The binder covers a surface of the transcription regulator AsnC/Lrp ligand binding domain-containing protein from Micrococcales where an exposed β-strand runs beside a helix. The structures and binding effects described here are computational estimates and still await testing by experiment.

The target sequence is: MRALEEAGVIRGYHAELDPVAAGAGVEALIMVAVKEDARDQVPAITARLRTIPGVQRVYLIGGVHDLVIHVACESVPGLRDFLRTHLGSVPALGQTQTQIIFEQHPGAAVIPS

The starting design is an 81-residue minibinder: HKAKISKANFEAEIEAGPDGTIIVTLTQKNPKYKDDEEDDEMFEKRLRRLQRIIRNPKSEKEREKGMEEMAELIMDFFFNQ

Computed backbone of the complex, before any changes:
């Protein structure tokens, strides 16, 4: 353990919580397209999204969509409120596609030698 | 199998996998979400009932009907129609 910390391979320790078990009853992956003439706003949009309670991760991707937002909410009504409040009136955003996650199963974390 | 409801700029799709997984996909160009107050408790009760039906149906016909009803329920809850 100590050698891995000194080499910078282990950068810290923290608990990984299941958001549903911790009181978040539903999760979603929200794929978002940013309008072509607003692509320079992506860093600012990402930074803002990361500050919103419930947002677990924001991914920058290639293809039809530019961003994937992993969010956890207490309920499906809570997810609607999230979408309306934070994505529903953002002029830089185009089409969104939301996949609602009712169950998730963590993968096995194995670091190859 | 999938159940889908499409209107102009809105789409809701329900997919049930063989392991009991339920995937809900909502698509909207330039989304404008419903901001009316609704009875969230009643919505959640209906949603849970449909999830149970889709996961343990008496027949494939019942599963398909449950998926169609879920698509309608979710579409109505999320979007102005």
């Amino acid at each position: 353990m100590r050698a891995l910390e000194e080499a910078g391979v282990i950068r810290g320790y923290h608990a990984e919580l299941d958001p549903v078990a911790a009181g978040a009853g539903v999760e979603a992956l929200i794929m978002v397209a940013v309008k072509e003439d607003a692509r320079d706003q992506v860093p600012a949009i990402t930074a803002r999204l990361r500050t919103i309670p419930g947002v677990q991760r924001v991914y920058l991707i290639g293809g039809v969509h530019d961003l994937v937002i992993h969010v956890a909410c207490e309920s499906v009504p809570g997810l609607r409120d999230f979408l309306r409040t934070h994505l529903g009136s953002v002029p830089a955003l185009g089409q969104t596609q939301t996949q609602i996650i009712f169950e998730q199963h963590p993968g096995a974390a194995v670091i190859p030698s | 199998h999938k159940a889908k409801i499409s209107k102009a700029n809105f789409e809701a799709e329900i997919e049930a996998g063989p392991d009991g997984t339920i995937i809900v996909t909502l698509t909207q160009k330039n989304p404008k979400y419903k901001d009316d107050e609704e009875d969230d408790e009643m919505f959640e009760k209906r949603l849970r009932r449909l999830q149970r039906i889709i996961r343990n149906p008496k027949s494939e016909k019942e599963r398909e009907k449950g998926m169609e009803e879920m698509a309608e329920l979710i579409m109505d809850f999320f979007f102005n129609q």

Initially, binder V24, L26 and Q28, on strand 3, form backbone hydrogen bonds with target I100, T98 and T96. The following loop and both binder helices meet the target helix between V76 and R84. Each mutant is made from, and compared with, the best design so far.

## E38Q/R55W

The mutant E38Q/R55W is predicted to bind more tightly than the starting design. On binder helix 1, R55 only grazes target F102 and E103, whereas the broad tryptophan ring lies against E103 and Q104. Binder I22 also gains a backbone hydrogen bond with target F102. These gains may outweigh the salt bridge to target R80 lost at loop position 38. Both replacements are carried forward.

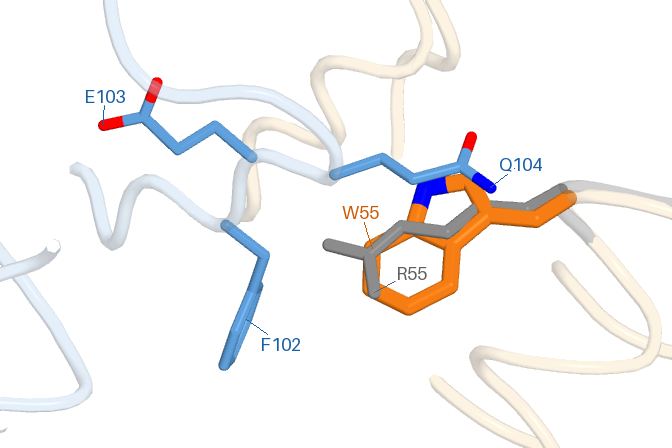
R55W beside target F102, E103 and Q104, with the old binder laid onto the new pose, the old side chain gray, the new one orange and target residues blue. In every panel, a dashed line is a polar contact in that particular model; the text goes by what most predictions agree on, which may be fewer bonds.

## K29L/Y33F

Combining K29L and Y33F is predicted to be harmless, but neither is kept. In the binder loop, F33 loses tyrosine's hydrogen bond to target T96 yet still rests on L83, R84 and G88, suggesting that the ring matters more than its hydroxyl. Binder L29 gains contact with target Q95, which could also compensate.

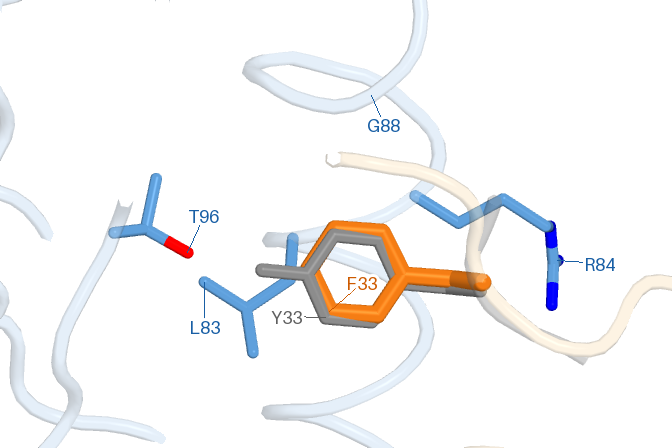
Y33F with target L83, R84, G88 and T96.

## Q28W/F78H

Q28W/F78H is a far poorer predicted binder. Beforehand, binder Q28 pairs with target T96, and F78 on helix 2 nestles among target V76, L79, R80, L83 and I100. Polar histidine may suit this largely hydrophobic pocket badly, but the mutant cannot be placed reliably, leaving the cause open.

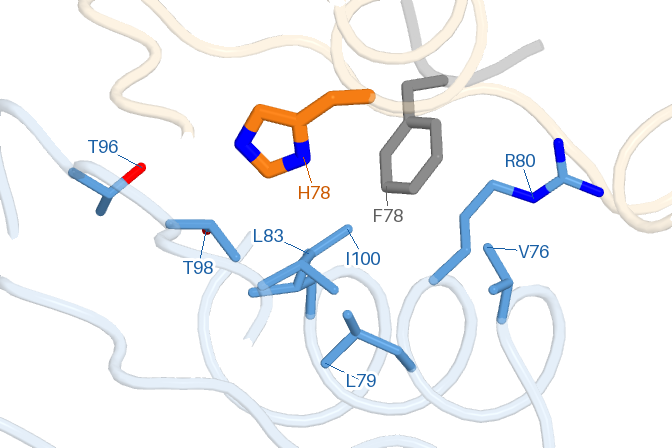
F78H with target V76, L79, R80, L83 and I100.

## D35G/L47F

With D35G/L47F, the design is predicted to bind more weakly. Glycine removes most of the contact between binder position 35 and target R84 and may loosen the loop. On binder helix 1, F47 meets target V76 and F102 just as leucine does, so its bulk brings no new partner.

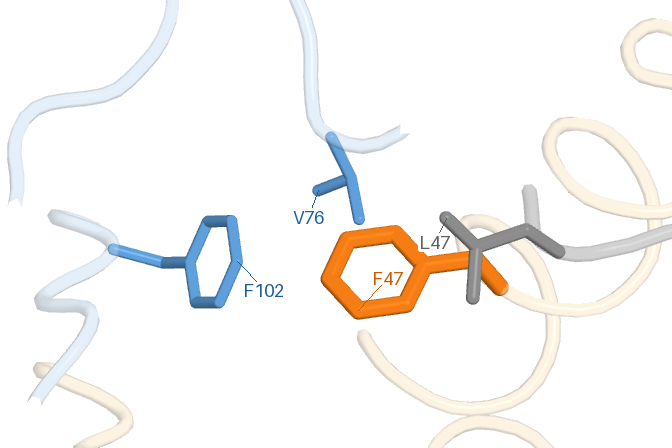
L47F next to target V76 and F102.

## Y33Q/L47F

The pair Y33Q/L47F is predicted to be harmful. Binder Q33 keeps neither tyrosine's packing against target L83, R84 and G88 nor its bond to T96, while binder F47 retains leucine's partners. Losing the loop's aromatic ring is a plausible cause, although L47F may contribute.

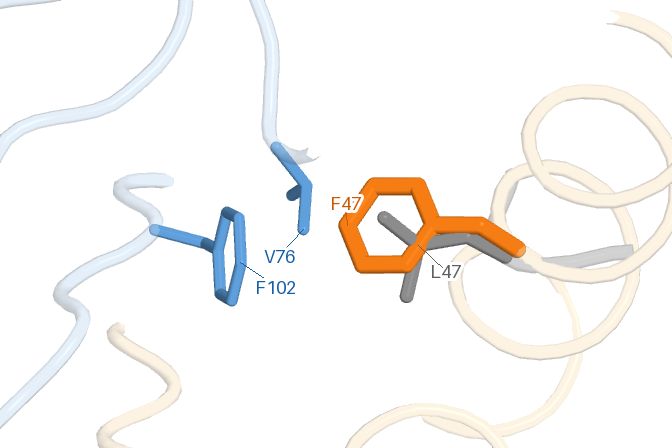
L47F in the Y33Q/L47F mutant, with target V76 and F102.

## T21M

T21M leaves predicted binding about the same and is not kept. Methionine reaches from binder strand 3 to target I101, which threonine hardly meets, but binder I23 loses contact with target Q99. The two changes may cancel.

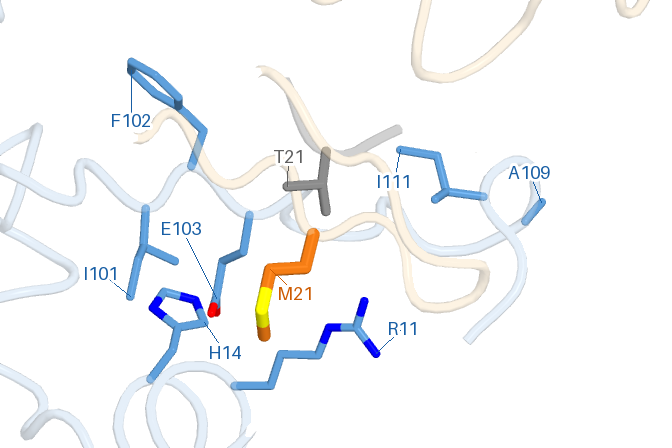
T21M near target I101, F102 and E103.

## L26A/F77Y

A better predicted binder results from L26A/F77Y. Binder A26 preserves the backbone bond with target T98, which requires no long side chain. On binder helix 2, Y77 keeps phenylalanine's contacts with target P77 and R80 and adds V76. The binder loop also gains contacts, although binder V24 loses packing against target I100 and F102. The replacements cannot be credited separately, and both are retained.

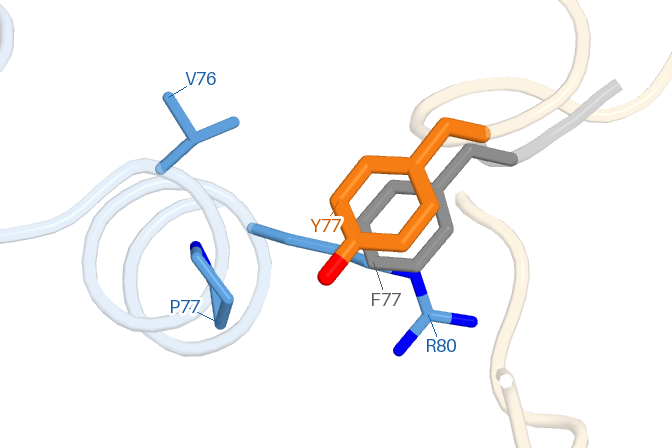
F77Y with target V76, P77 and R80.

## P31H

The loop replacement P31H is predicted to be harmless. Where proline leans on target T96, histidine lies against G88 and L93 and hydrogen-bonds to the backbones of V90, L93 and G94. These additions bring no clear benefit, perhaps because burying polar groups and losing proline's rigidity carry costs. Proline stays.

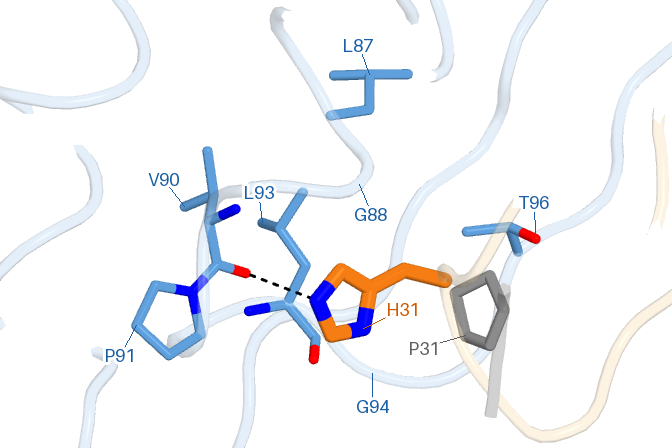
P31H among target G88, V90, L93, G94 and T96.

## F78W

F78W alone is predicted to bind much more weakly. Tryptophan keeps phenylalanine's partners, target V76, L79, R80, L83 and I100, and adds T98. However, the binder loop loses contacts with target T96, L87 and R80. The larger ring probably overfills the pocket and displaces that loop.

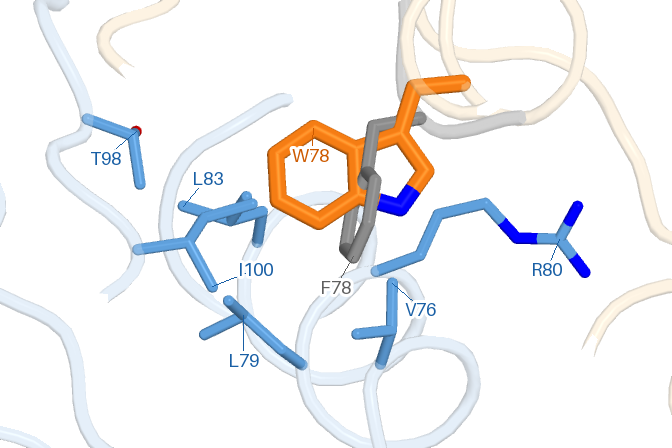
F78W with target V76, L79, R80, L83, T98 and I100.

## Q28P/F78I

Together, Q28P and F78I are predicted to be very harmful. Proline has no amide hydrogen and fits strands poorly, consistent with the lost backbone bond to target T96. Binder I78 still reaches target V76 and R80, but no longer L79, L83 or I100. Either loss could account for the result.

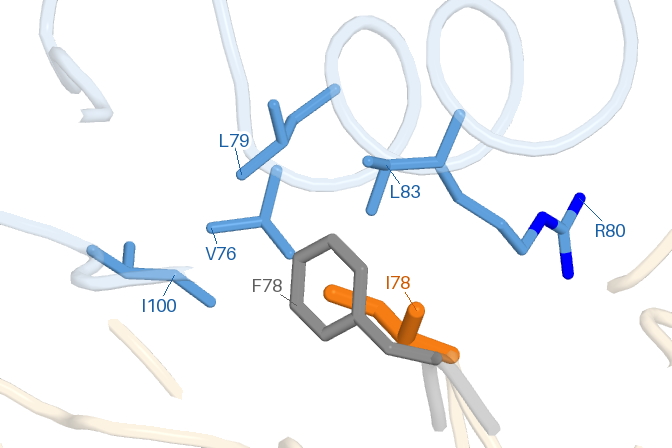
F78I with target V76, L79, R80, L83 and I100.

## T25G/Y33W

T25G/Y33W gives a poorer predicted binder. Glycine gives up threonine's packing against target Q97 and Q99 and may destabilize binder strand 3, where T27 loses its hydrogen bond to target Q97. Binder W33 holds target L83 and L87 but trades R84 and G88 for T98. Either replacement may be responsible.

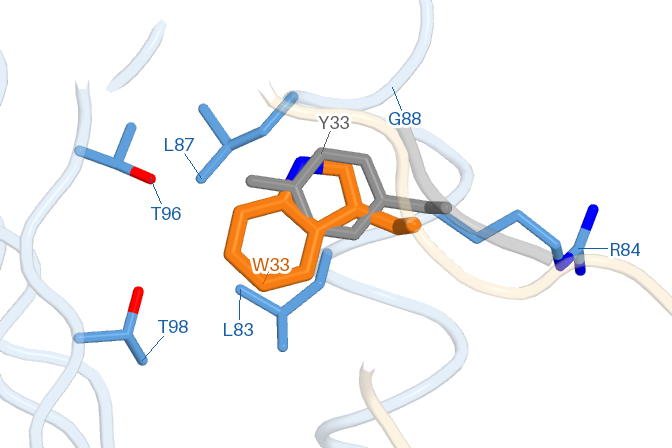
Y33W beside target L83, R84, L87, G88 and T98.

## K34E

The charge reversal K34E is predicted to be harmful. In the binder loop, K34 hydrogen-bonds through its backbone to target R80, whereas E34 merely brushes target R84. Although an acid might seem suited to these arginines, the lost bond suggests that loop conformation matters more here.

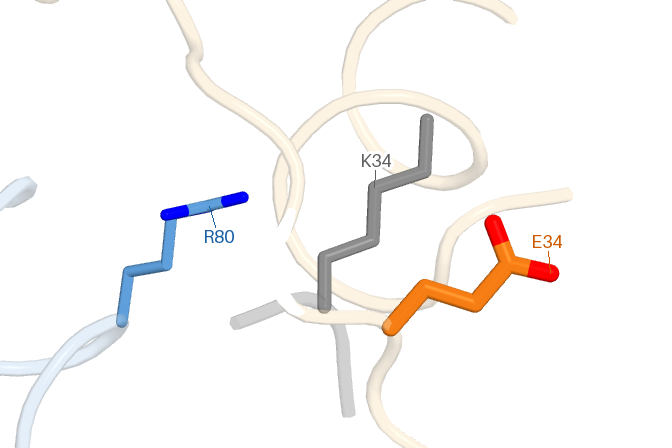
K34E and target R80.

## K34F/M70L/Y77E

The mutant K34F/M70L/Y77E is predicted to bind far more weakly. Before the change, binder K34 bonds to target R80, binder M70 touches target F102, and binder Y77 covers target V76, P77 and R80. A carboxylate would probably replace that ring poorly, but no dependable model of the complex emerges to distinguish the three effects.

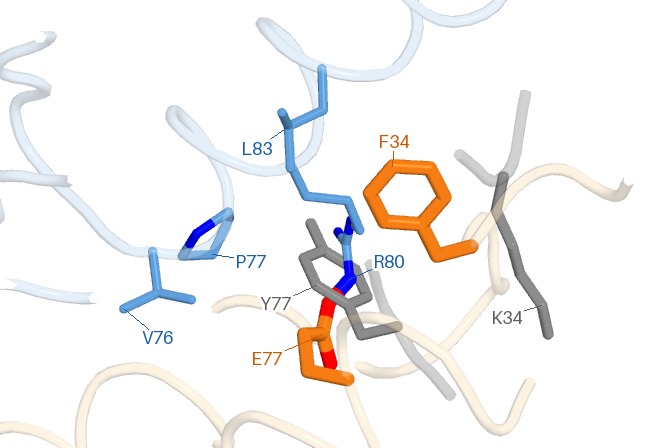
Y77E and K34F with target V76, P77, R80 and L83.

## K34Y

K34Y is a poorer predicted binder. Tyrosine only skims target R80 and R84, and the backbone bond to R80 disappears. As with glutamate, binder D35 and M70 lose their respective contacts with target R84 and F102, pointing to a similar rearrangement regardless of charge.

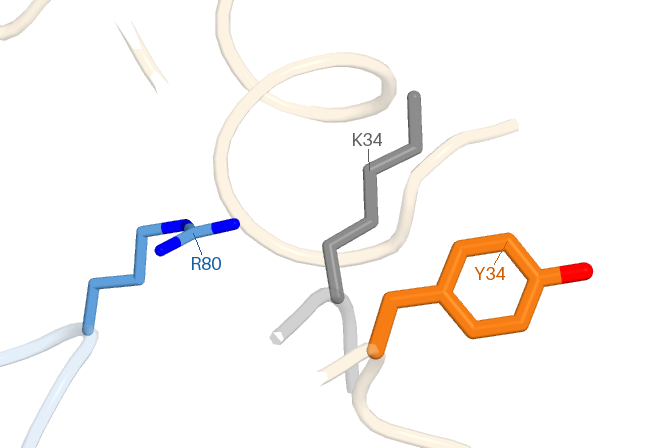
K34Y and target R80.

## G17F

On binder strand 2, G17F is predicted to be helpful and is carried forward. Neither glycine nor phenylalanine touches the target steadily. Nearby, binder G20 gains a backbone bond with target Q104, while binder I22 loses packing against target F102. The benefit thus appears indirect, perhaps arising from a steadier hairpin that extends the strand pairing.

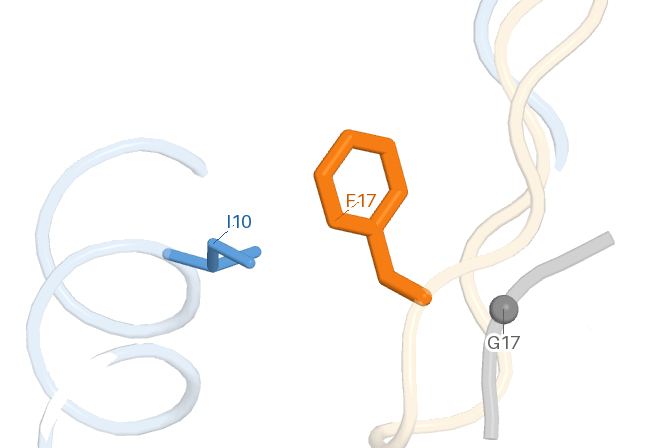
G17F with target I10.

## D36W/F78W

D36W/F78W yields a much poorer predicted binder. In the binder loop, W36 rests against target R80 but forfeits aspartate's salt bridge and backbone bond to it. Binder W78 keeps the pocket contacts, while the loop again loses packing against target T96 and L87. Given its effect alone, F78W may suffice to explain the decline.

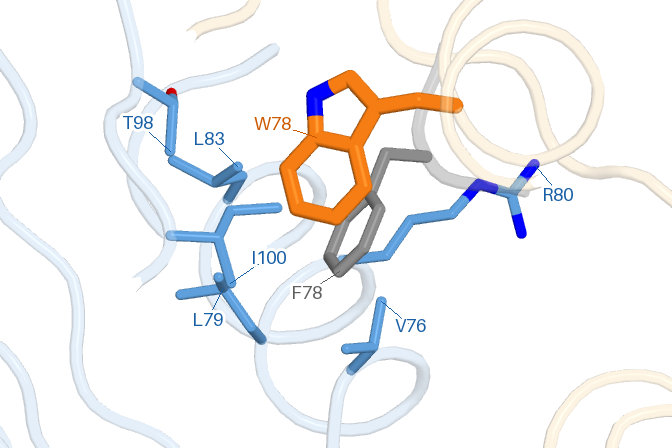
F78W in the D36W/F78W mutant, with target V76, L79, R80, L83 and I100.

## A26L/Q28N/I74F

With A26L/Q28N/I74F, the design is predicted to bind more tightly. Binder L26 and N28 maintain the backbone bonds with target T98 and T96. On binder helix 2, I74 reaches only target F102, whereas F74 spans I100 and F102, and binder I22 and V24 regain packing against target F102. Fuller coverage of this hydrophobic patch is a likely explanation, though no replacement is tested alone. All three are retained.

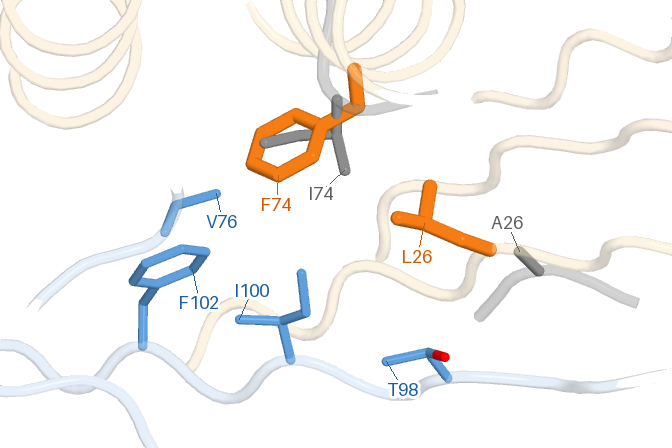
A26L and I74F with target V76, T98, I100 and F102.

## P18I/T21R/K34Q

P18I/T21R/K34Q is predicted to be harmless and is not kept. Binder I18 loses proline's faint contact with target P112 and S113, while binder R21 settles against target I101. Binder K34 already lacks its backbone bond to target R80 in the best design so far, which may explain why glutamine is tolerated.

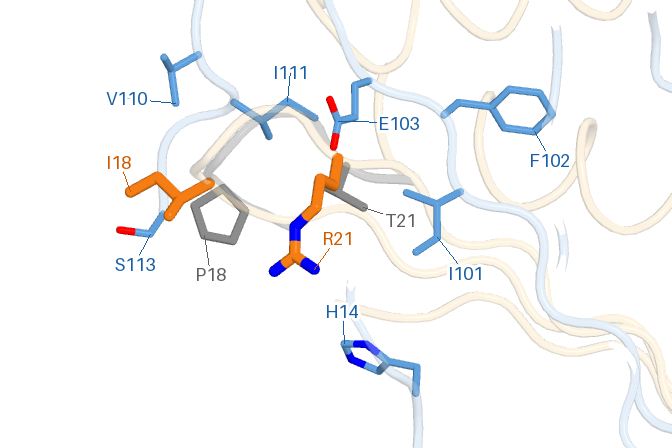
T21R and P18I with target I101, F102, E103 and S113.

## K29N/Q51M

Predicted binding is essentially unchanged by K29N/Q51M, which is not adopted. Both original residues scarcely reach the target. Binder N29 now hydrogen-bonds to target Q95, and M51 on binder helix 1 lies against target F102. Binder I22 loses its packing against that same ring, possibly offsetting the gains.

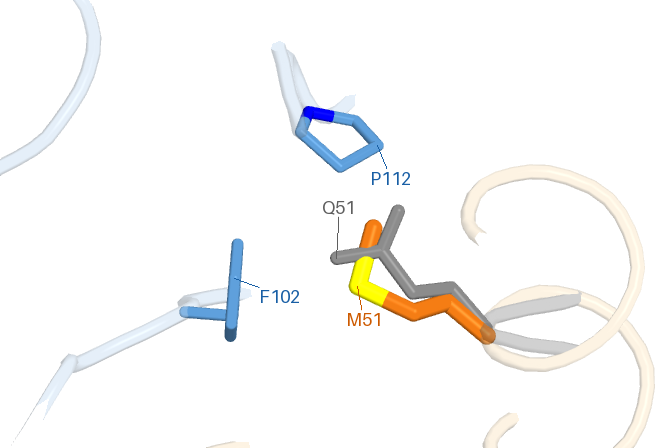
Q51M with target F102 and P112, the old binder laid onto the new pose.

## The resulting design

The best design overall carries G17F/Q28N/E38Q/R55W/I74F/F77Y, with position 26 restored to leucine. It is predicted to bind far more tightly than the starting design, and its interface is modelled with confidence.

Its sequence is: HKAKISKANFEAEIEAFPDGTIIVTLTNKNPKYKDDEQDDEMFEKRLRRLQRIIWNPKSEKEREKGMEEMAELFMDYFFNQ

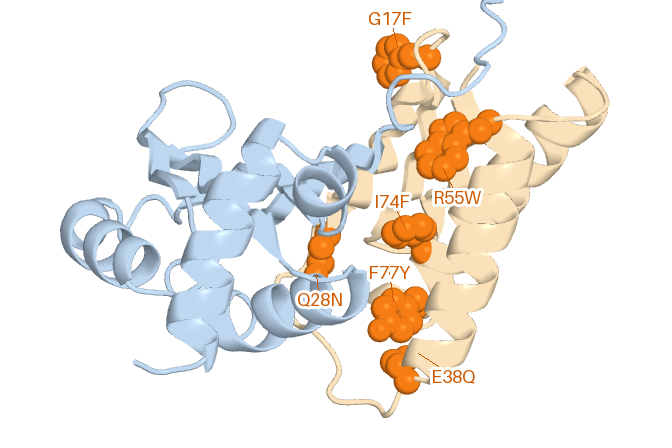
The final complex, with the target pale blue, the binder pale orange and side chains that differ from the start as orange spheres.

The predictions favor a binder that pairs along the target's exposed strand, here through backbone bonds from binder G20, I22, V24, L26 and N28 to target Q104, F102, I100, T98 and T96. Side chains can vary at binder positions 21, 26 and 28, but glycine at 25 and proline at 28 both occur in poorer predicted binders.

Beside the strand, they favor well-fitted hydrophobic side chains. The clearest case is phenylalanine at binder position 78, against target V76, R80 and L83: every mutant that replaces it fares far worse, although only tryptophan is tested alone. Combined replacements also support aromatic residues at binder position 74 over target I100 and F102, at 77 against target P77 and R80, and at 55 against target E103 and Q104. Phenylalanine at binder position 17 appears to help indirectly.

In the binder loop, the predictions favor tyrosine or phenylalanine at position 33 and disfavor glutamate or tyrosine at 34. Added contacts alone are an unreliable guide, and extra bulk is best avoided where it disturbs the loop's fit against the target helix.